Recognition of a Bacillus DUF5677 protein by a three-helix minibinder

A binding site that mixes hydrocarbon with charge poses a problem of compensation. Nonpolar side chains gain from being covered, whereas polar groups give up water when buried and need partners in return. The DUF5677 domain-containing protein of the Bacillus cereus group presented such a surface, largely helical, with aromatic and aliphatic residues lying among charged ones.

Target sequence: MNNKLPTYTEIFEATQRRLKALKTTCLRHKEIDEVDILMFYLVGNINLRINTIFHLLENDITDGVLPLQRTLFELQIAFDAFTSAEDEDKKKYIKFFHKNTTSKLLIS

Starting sequence of the 77-residue binder: SVKEQVALARERVEEIRENVEALKKKGISPLNREAILFLLSSIKAQLKVLAEQSEEDREEAEEIWEEADDLIDLLEQ

This is the structural model for those sequences.
Amino acid sequence: MNNKLPTYTEIFEATQRRLKALKTTCLRHKEIDEVDILMFYLVGNINLRINTIFHLLENDITDGVLPLQRTLFELQIAFDAFTSAEDEDKKKYIKFFHKNTTSKLLIS
Amino acid sequence: SVKEQVALARERVEEIRENVEALKKKGISPLNREAILFLLSSIKAQLKVLAEQSEEDREEAEEIWEEADDLIDLLEQ
């Protein structure tokens, strides 16, 4: 059986490179405001779940990975909606996205 | 199930594609570009897991991976 995808390590490192680029871009040109804090919160939560999944797989532990991935999909929906919203509307979403994301993560 | 999560991943990639197309009409900001690239990278990590856990779903997970890569390439042009 031939797996054509990169290794877990390669994918994790690529994701970390994207995280660093996002942080650098966000911080480069402005003082940090509440929209930036929300973005870092969402990105941080996504990254924590990715790191947890990677650590489990590095240790050949697969139990619980799929439930973690389902939670991660929910975070990604919230993050995608946040990044797609107009700048003026992003502040309206802060409370809704924060509340929905936090509640669902605790339940999972 | 793996099959259900592959369907979720496909939905995520298609939603991102629609959002990228809409944003391209307005001009994609550097911040939005990096955010979408991070999002796609995290989905590719999930697709790797799904491809490894189910031989039945592996080919579909790899197909969706390729679609995510196409979007990444588009955003990096």
């Amino acid at each position: 059986m031939n797996n054509k995808l990169p290794t877990y390590t390669e994918i994790f490192e690529a994701t970390q490179r994207r995280l660093k680029a996002l942080k650098t871009t966000c911080l480069r040109h402005k003082e940090i405001d509440e929209v930036d804090i929300l973005m870092f919160y969402l990105v941080g939560n996504i990254n924590l779940r990715i790191n947890t999944i990677f650590h489990l797989l590095e240790n050949d532990i697969t139990d619980g990975v799929l439930p973690l991935q389902r939670t991660l999909f929910e975070l990604q929906i919230a993050f995608d909606a946040f990044t797609s919203a107009e700048d003026e509307d992003k502040k309206k979403y802060i409370k809704f996205f924060h509340k929905n994301t936090t509640s669902k993560l605790l339940i999972s | 199930s793996v099959k259900e999560q592959v369907a979720l991943a496909r939905e995520r990639v298609e939603e991102i594609r629609e959002n990228v197309e809409a944003l391209k009409k307005k001009g994609i900001s550097p911040l939005n570009r990096e955010a979408i690239l991070f999002l796609l990278s995290s989905i590719k990590a999930q697709l790797k897991v799904l491809a490894e856990q189910s031989e039945e779903d592996r080919e579909e997970a790899e197909e969706i991976w390729e679609e995510a890569d196409d979007l990444i390439d588009l955003l990096e042009q």

All structures and binding outcomes described here were computed, and none was measured. Each round made one or two replacements in the working design, the best binder found up to that point.

Round 1. Ile16Arg and Glu34Ala were made together. Ile16, in the binder's first helix, had grazed target Asp80, while Glu34, in the second, had rested against target Ala21, Leu22 and Thr25. Predicted binding was indistinguishable from that of the working design, which was retained. Arg16 formed a salt bridge with Asp80 and hydrogen bonds to target Thr83 and Ser84, but Ala34 reached only Leu22. Gains and losses may have cancelled.

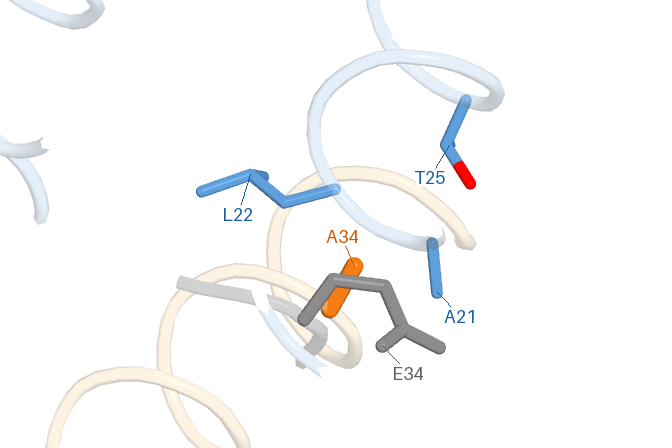
Glu34Ala beside target Ala21, Leu22 and Thr25, with the old side chain in gray, the new one in orange and target residues in blue. Each close-up shows one of several predicted models, with close polar atoms joined by dashes; the text follows the consensus of the predictions, so the two can differ.

Round 2. Leu8Glu altered a first-helix residue that had packed against target Arg70 and Phe73. Computed binding strength seemed higher, and the variant became the working design. Glu8 formed a salt bridge with Arg70, and binder Ala45 settled against target Ile50, although binder Gln5 lost its contacts with target Leu66 and Gln69. A carboxylate probably suited the neighbourhood of the arginine better than hydrocarbon did.

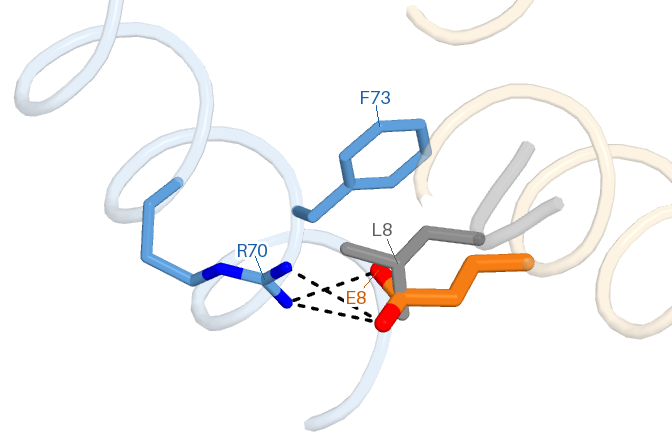
Leu8Glu with target Arg70 and Phe73.

Round 3. Ser41Ala removed a second-helix hydroxyl that had hydrogen-bonded to target Thr15. The binder showed parity in predicted affinity, and the replacement was not kept. Ala41 packed against target Arg18, and binder Glu8 lost its salt bridge. Neither polar link appeared indispensable, perhaps because such bonds only just repay the cost of displacing water.

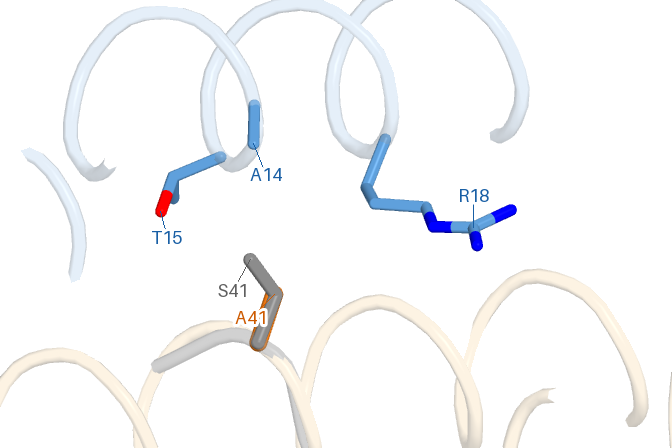
Ser41Ala with target Ala14, Thr15 and Arg18.

Round 4. Lys26Ile was paired with Glu52Gln. Lys26, in the first helix, had formed a salt bridge with Glu86 in a target loop; Glu52, in the second, had only brushed target Tyr8. Modelled binding could not be told apart from that of the working design, which stood. Ile26 found no lasting partner, and Gln52 stayed marginal. The ion pair was presumably too peripheral to contribute much.

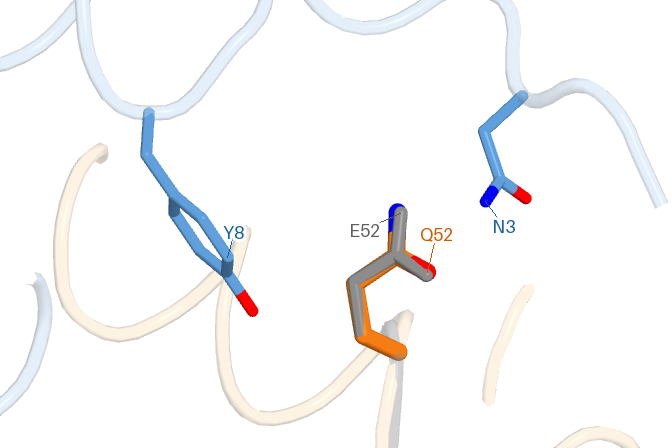
Glu52Gln with target Asn3 and Tyr8.

Round 5. Glu8Tyr and Lys26Tyr replaced two first-helix residues that had been paired with target Arg70 and Glu86, respectively. Predicted binding strength was far lower, and both were discarded. The binder's Tyr8 packed on target Phe73, Tyr26 made no persistent contact, and binder Arg12 lost its salt bridge to target Asp80. Since position 26 had tolerated losing its charge, suspicion fell on the ring at position 8, though neither tyrosine was tested alone.

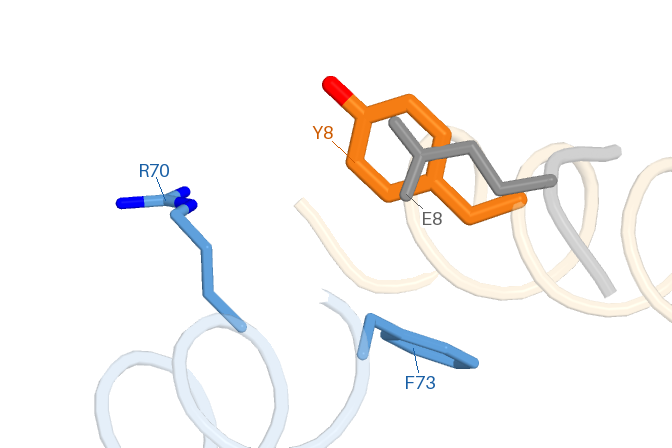
Glu8Tyr with target Arg70 and Phe73.

Round 6. Arg12Phe was combined with Leu39Met. Arg12, in the first helix, had lain against target Ile77 and paired with Asp80; Leu39, in the second, had packed on target Gln76, Phe79 and Asp80. The binder suffered a large loss in predicted affinity, and the pair was rejected. It adopted a different pose, with Phe12 against target Leu66, Gln69, Arg70 and Phe73, and Met39 against Leu72, Phe73 and Gln76. One or both original residues probably helped to fix the binder's orientation.

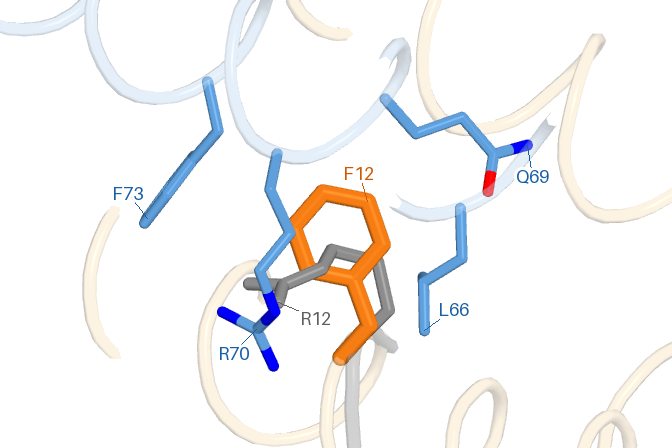
Arg12Phe, with the earlier binder superimposed, beside target Leu66, Gln69, Arg70 and Phe73.

Round 7. Ser42Asp changed a second-helix residue that had hydrogen-bonded to target Gln76 through both side chain and backbone. Set against the working design, its computed binding was far inferior, so serine stayed. Asp42 kept a hydrogen bond to Gln76 but pressed against target Ile46 and Ile50, and binder Gln46 lost its bond to the backbone of target Gln69. Burying a carboxylate beside two isoleucines was the likely penalty.

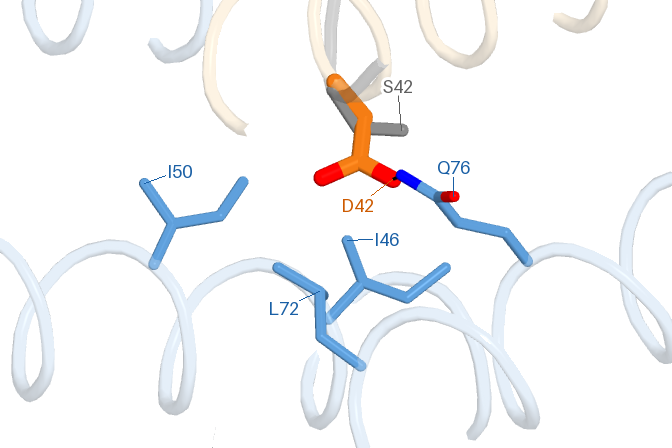
Ser42Asp with target Ile46, Ile50, Leu72 and Gln76.

Round 8. Ile16His accompanied Ala35Thr. Ile16 had made only glancing contact with target Asp80, and Ala35, in the second helix, had sat against target Phe79. Modelled binding strength seemed lower, and neither was adopted. His16 remained marginal and Thr35 touched target Phe79 and Thr83, while binder Asn19 and Lys26 lost their links to target Ser84 and Glu86. The branched threonine may have crowded a close fit, but its effect could not be separated from that of the histidine.

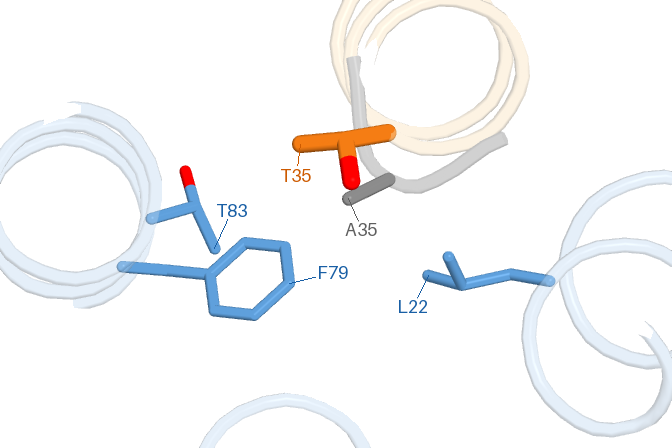
Ala35Thr with target Leu22, Phe79 and Thr83.

Round 9. Arg58Gln neutralized a third-helix residue that had skimmed target Met1 and Asn3. Expected affinity was on a par with the working design, which continued unchanged. Gln58 lay just as loosely near target Asn2 and Asn3, suggesting that charge mattered little at this edge.

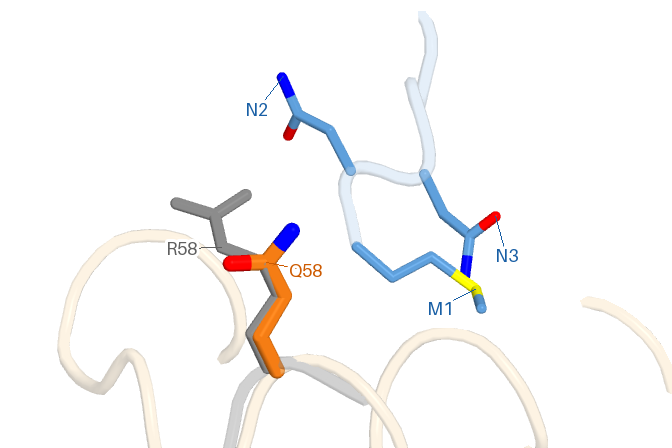
Arg58Gln with target Met1, Asn2 and Asn3.

Round 10. Glu8Trp put an indole in place of the first-helix carboxylate paired with target Arg70. Predicted binding was found to be inferior, and glutamate was retained. Trp8 packed on target Arg70 and Phe73, while binder Ser42 lost its backbone hydrogen bond to target Gln76. Together with the leucine and tyrosine results, this suggested that the position preferred an acidic side chain to a bulky, uncharged one.

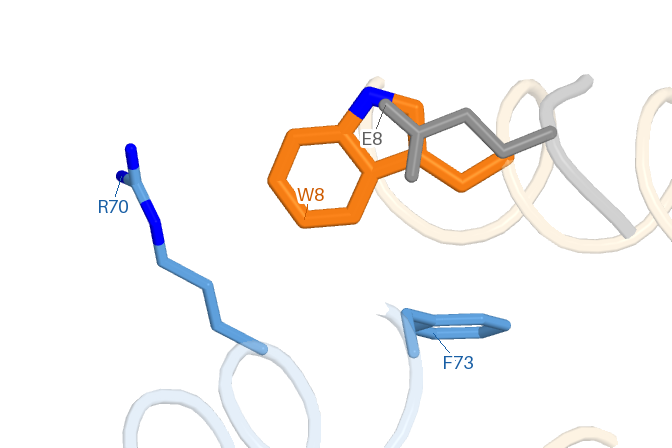
Glu8Trp with target Arg70 and Phe73.

Round 11. Ile36Phe and Ser41Ala were introduced together in the second helix. Ile36 had lacked any consistent target contact, and Ser41 had hydrogen-bonded to target Thr15. Computed binding strength was higher, and both replacements entered the working design. Phe36 reached target Thr83, as did binder Asn32, and Ala41 packed on target Arg18. Binder Arg12 lost its salt bridge to target Asp80 but gained contact with Phe73. Because Ser41Ala alone had been neutral, the benefit probably came from the longer reach of the phenyl ring, either by itself or in concert with the alanine.

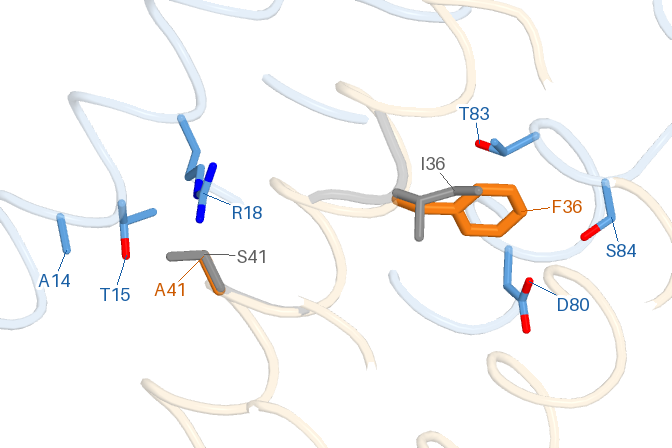
Ser41Ala and Ile36Phe with target Ala14, Thr15, Arg18, Asp80, Thr83 and Ser84.

Round 12. Pro30Val altered a second-helix residue at the fringe of target Thr25. The binder showed parity in predicted affinity, and proline was kept. Val30 made equally little contact, so there was apparently little for either side chain to gain.

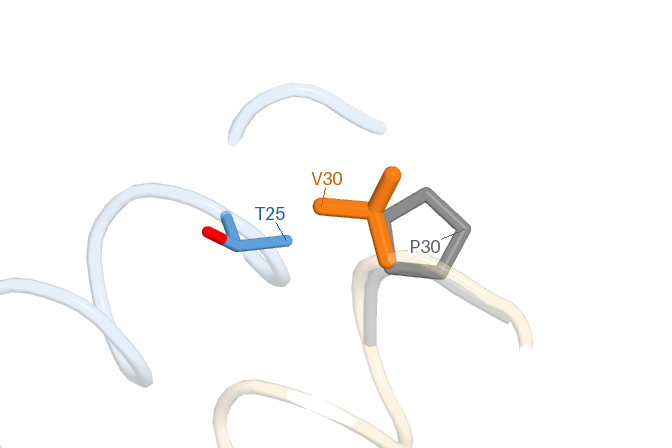
Pro30Val with target Thr25.

Round 13. Arg12Leu shortened and neutralized the first-helix side chain that now lay across target Phe73 and Ile77. Modelled binding was far inferior to that of the working design, and arginine stayed. The pose changed again, placing Leu12 against target Gln69, Arg70 and Phe73. This single replacement isolated the importance of Arg12. Its salt bridge had already proved dispensable, so its contribution plausibly lay in a long chain that could span nonpolar surface while ending in a water-compatible group.

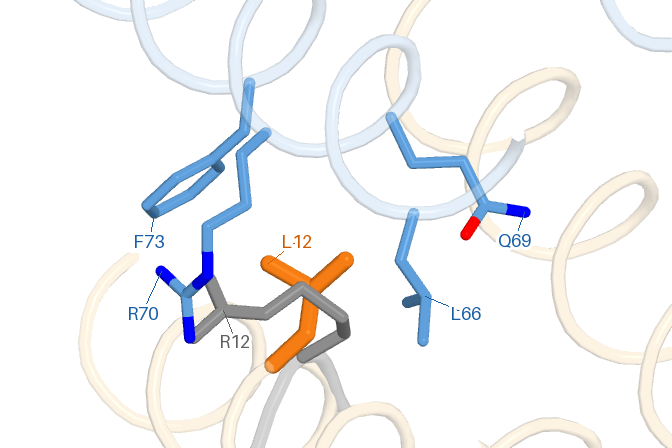
Arg12Leu, with the earlier binder superimposed, beside target Leu66, Gln69, Arg70 and Phe73.

Round 14. Glu59Met changed a third-helix residue that had no regular contact with the target. Predicted binding strength seemed level with the working design, which was left as it was. Met59 likewise found no partner, consistent with a position outside the interface.

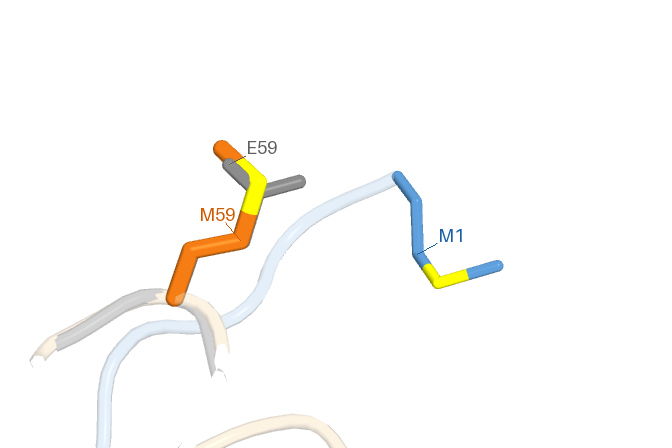
Glu59Met with target Met1.

Round 15. Leu37Ala trimmed a second-helix side chain that had packed on target Arg18. Computed affinity was essentially unchanged, and the replacement was not carried forward. Ala37 still touched Arg18; binder Ala41 lost that contact, and binder Phe36 gained one with target Ser84. The outer atoms of the leucine seemed to add little.

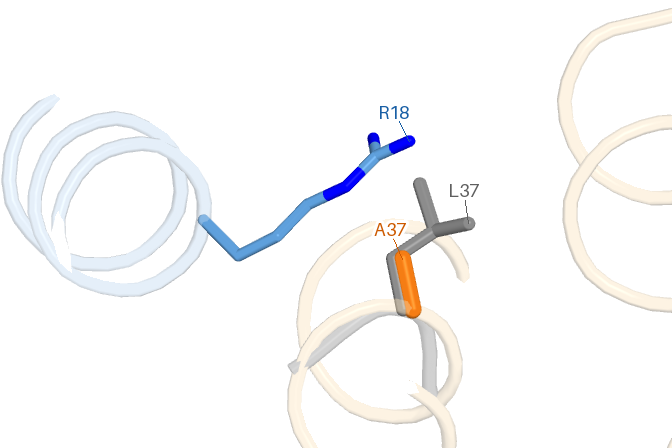
Leu37Ala with target Arg18.

Round 16. Glu62Leu replaced a third-helix residue resting on target Leu5. Its predicted binding was indistinguishable from that of the working design, so glutamate remained. Leu62 covered the same residue, while binder Lys48 lost contact with target Thr7. The methylenes of glutamate may already have supplied what packing this loop could use.

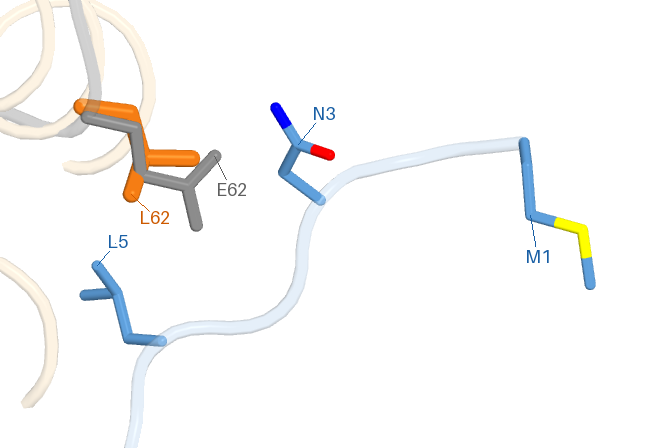
Glu62Leu with target Met1, Asn3 and Leu5.

Round 17. Arg12His was made with Gln46Ala. Arg12 had packed on target Phe73 and Ile77. The binder's Gln46, in the second helix, had packed on target Leu72 and Phe73 and hydrogen-bonded to Gln76 and the backbone of Gln69. Modelled binding strength was far lower, and both were rejected. In an altered pose, His12 met target Gln69, Arg70 and Phe73, and Ala46 scarcely reached Leu57, Thr62 and Gln69. Every removal of Arg12 had been accompanied by such a shift, so the separate cost of losing Gln46 remained unknown.

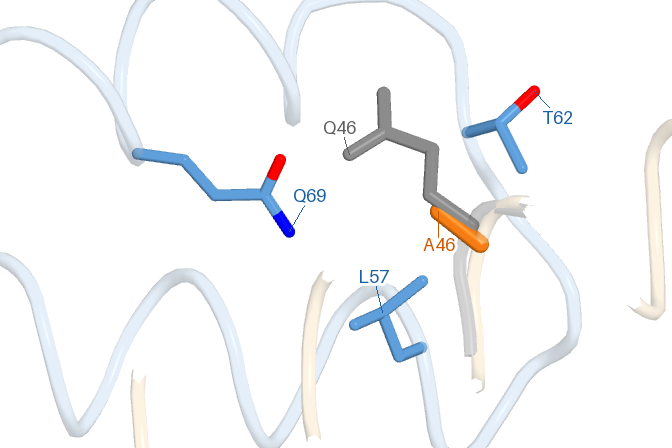
Gln46Ala, with the earlier binder superimposed, beside target Leu57, Thr62 and Gln69.

The best design overall was that of round 11, carrying Leu8Glu, Ile36Phe and Ser41Ala. It was predicted to bind far better than the starting design, with a confidently modelled interface.

Final sequence: SVKEQVAEARERVEEIRENVEALKKKGISPLNREAFLFLLASIKAQLKVLAEQSEEDREEAEEIWEEADDLIDLLEQ

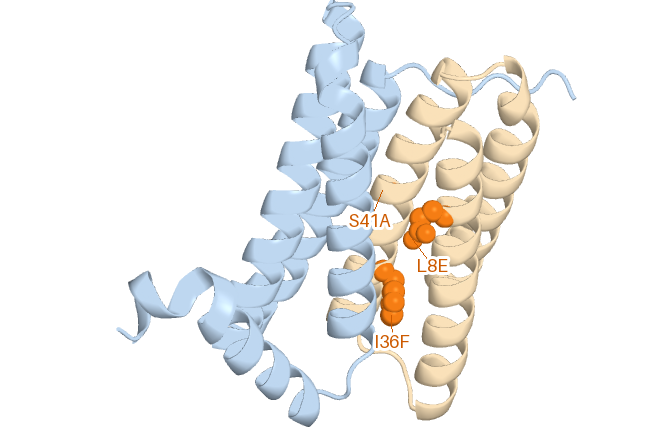
The final complex, with the target in pale blue, the binder in pale orange and the side chains that differ from the start as orange spheres.

The predictions favored an interface carried by the binder's second helix and oriented by its first. Binder Phe38 lay among target Thr15, Arg18, Leu19, Val43 and Ile46; Leu39 covered target Gln76, Phe79 and Asp80; and Val49 met target Ile53, Phe54 and Leu57. Binder Lys48 and Trp65 held the target's N-terminal segment. These assignments rested on modelled contacts, since none of these residues was replaced alone.

The clearest predicted preferences were for arginine at binder position 12, across target Phe73 and Ile77, and a small, neutral hydrogen-bonding residue at 42, facing target Gln76. Position 8 favored glutamate, although in the final model it packed on Phe73 without its earlier salt bridge. An aromatic residue at 36, reaching target Thr83, was favored in company with alanine at 41. Less certainly, the results supported keeping alanine at 35 and glutamine at 46. The changes to avoid were a shorter side chain at 12, a buried negative charge at 42 and a large ring at 8, while the replacements tried alone at 30, 37, 58, 59 and 62 made little predicted difference.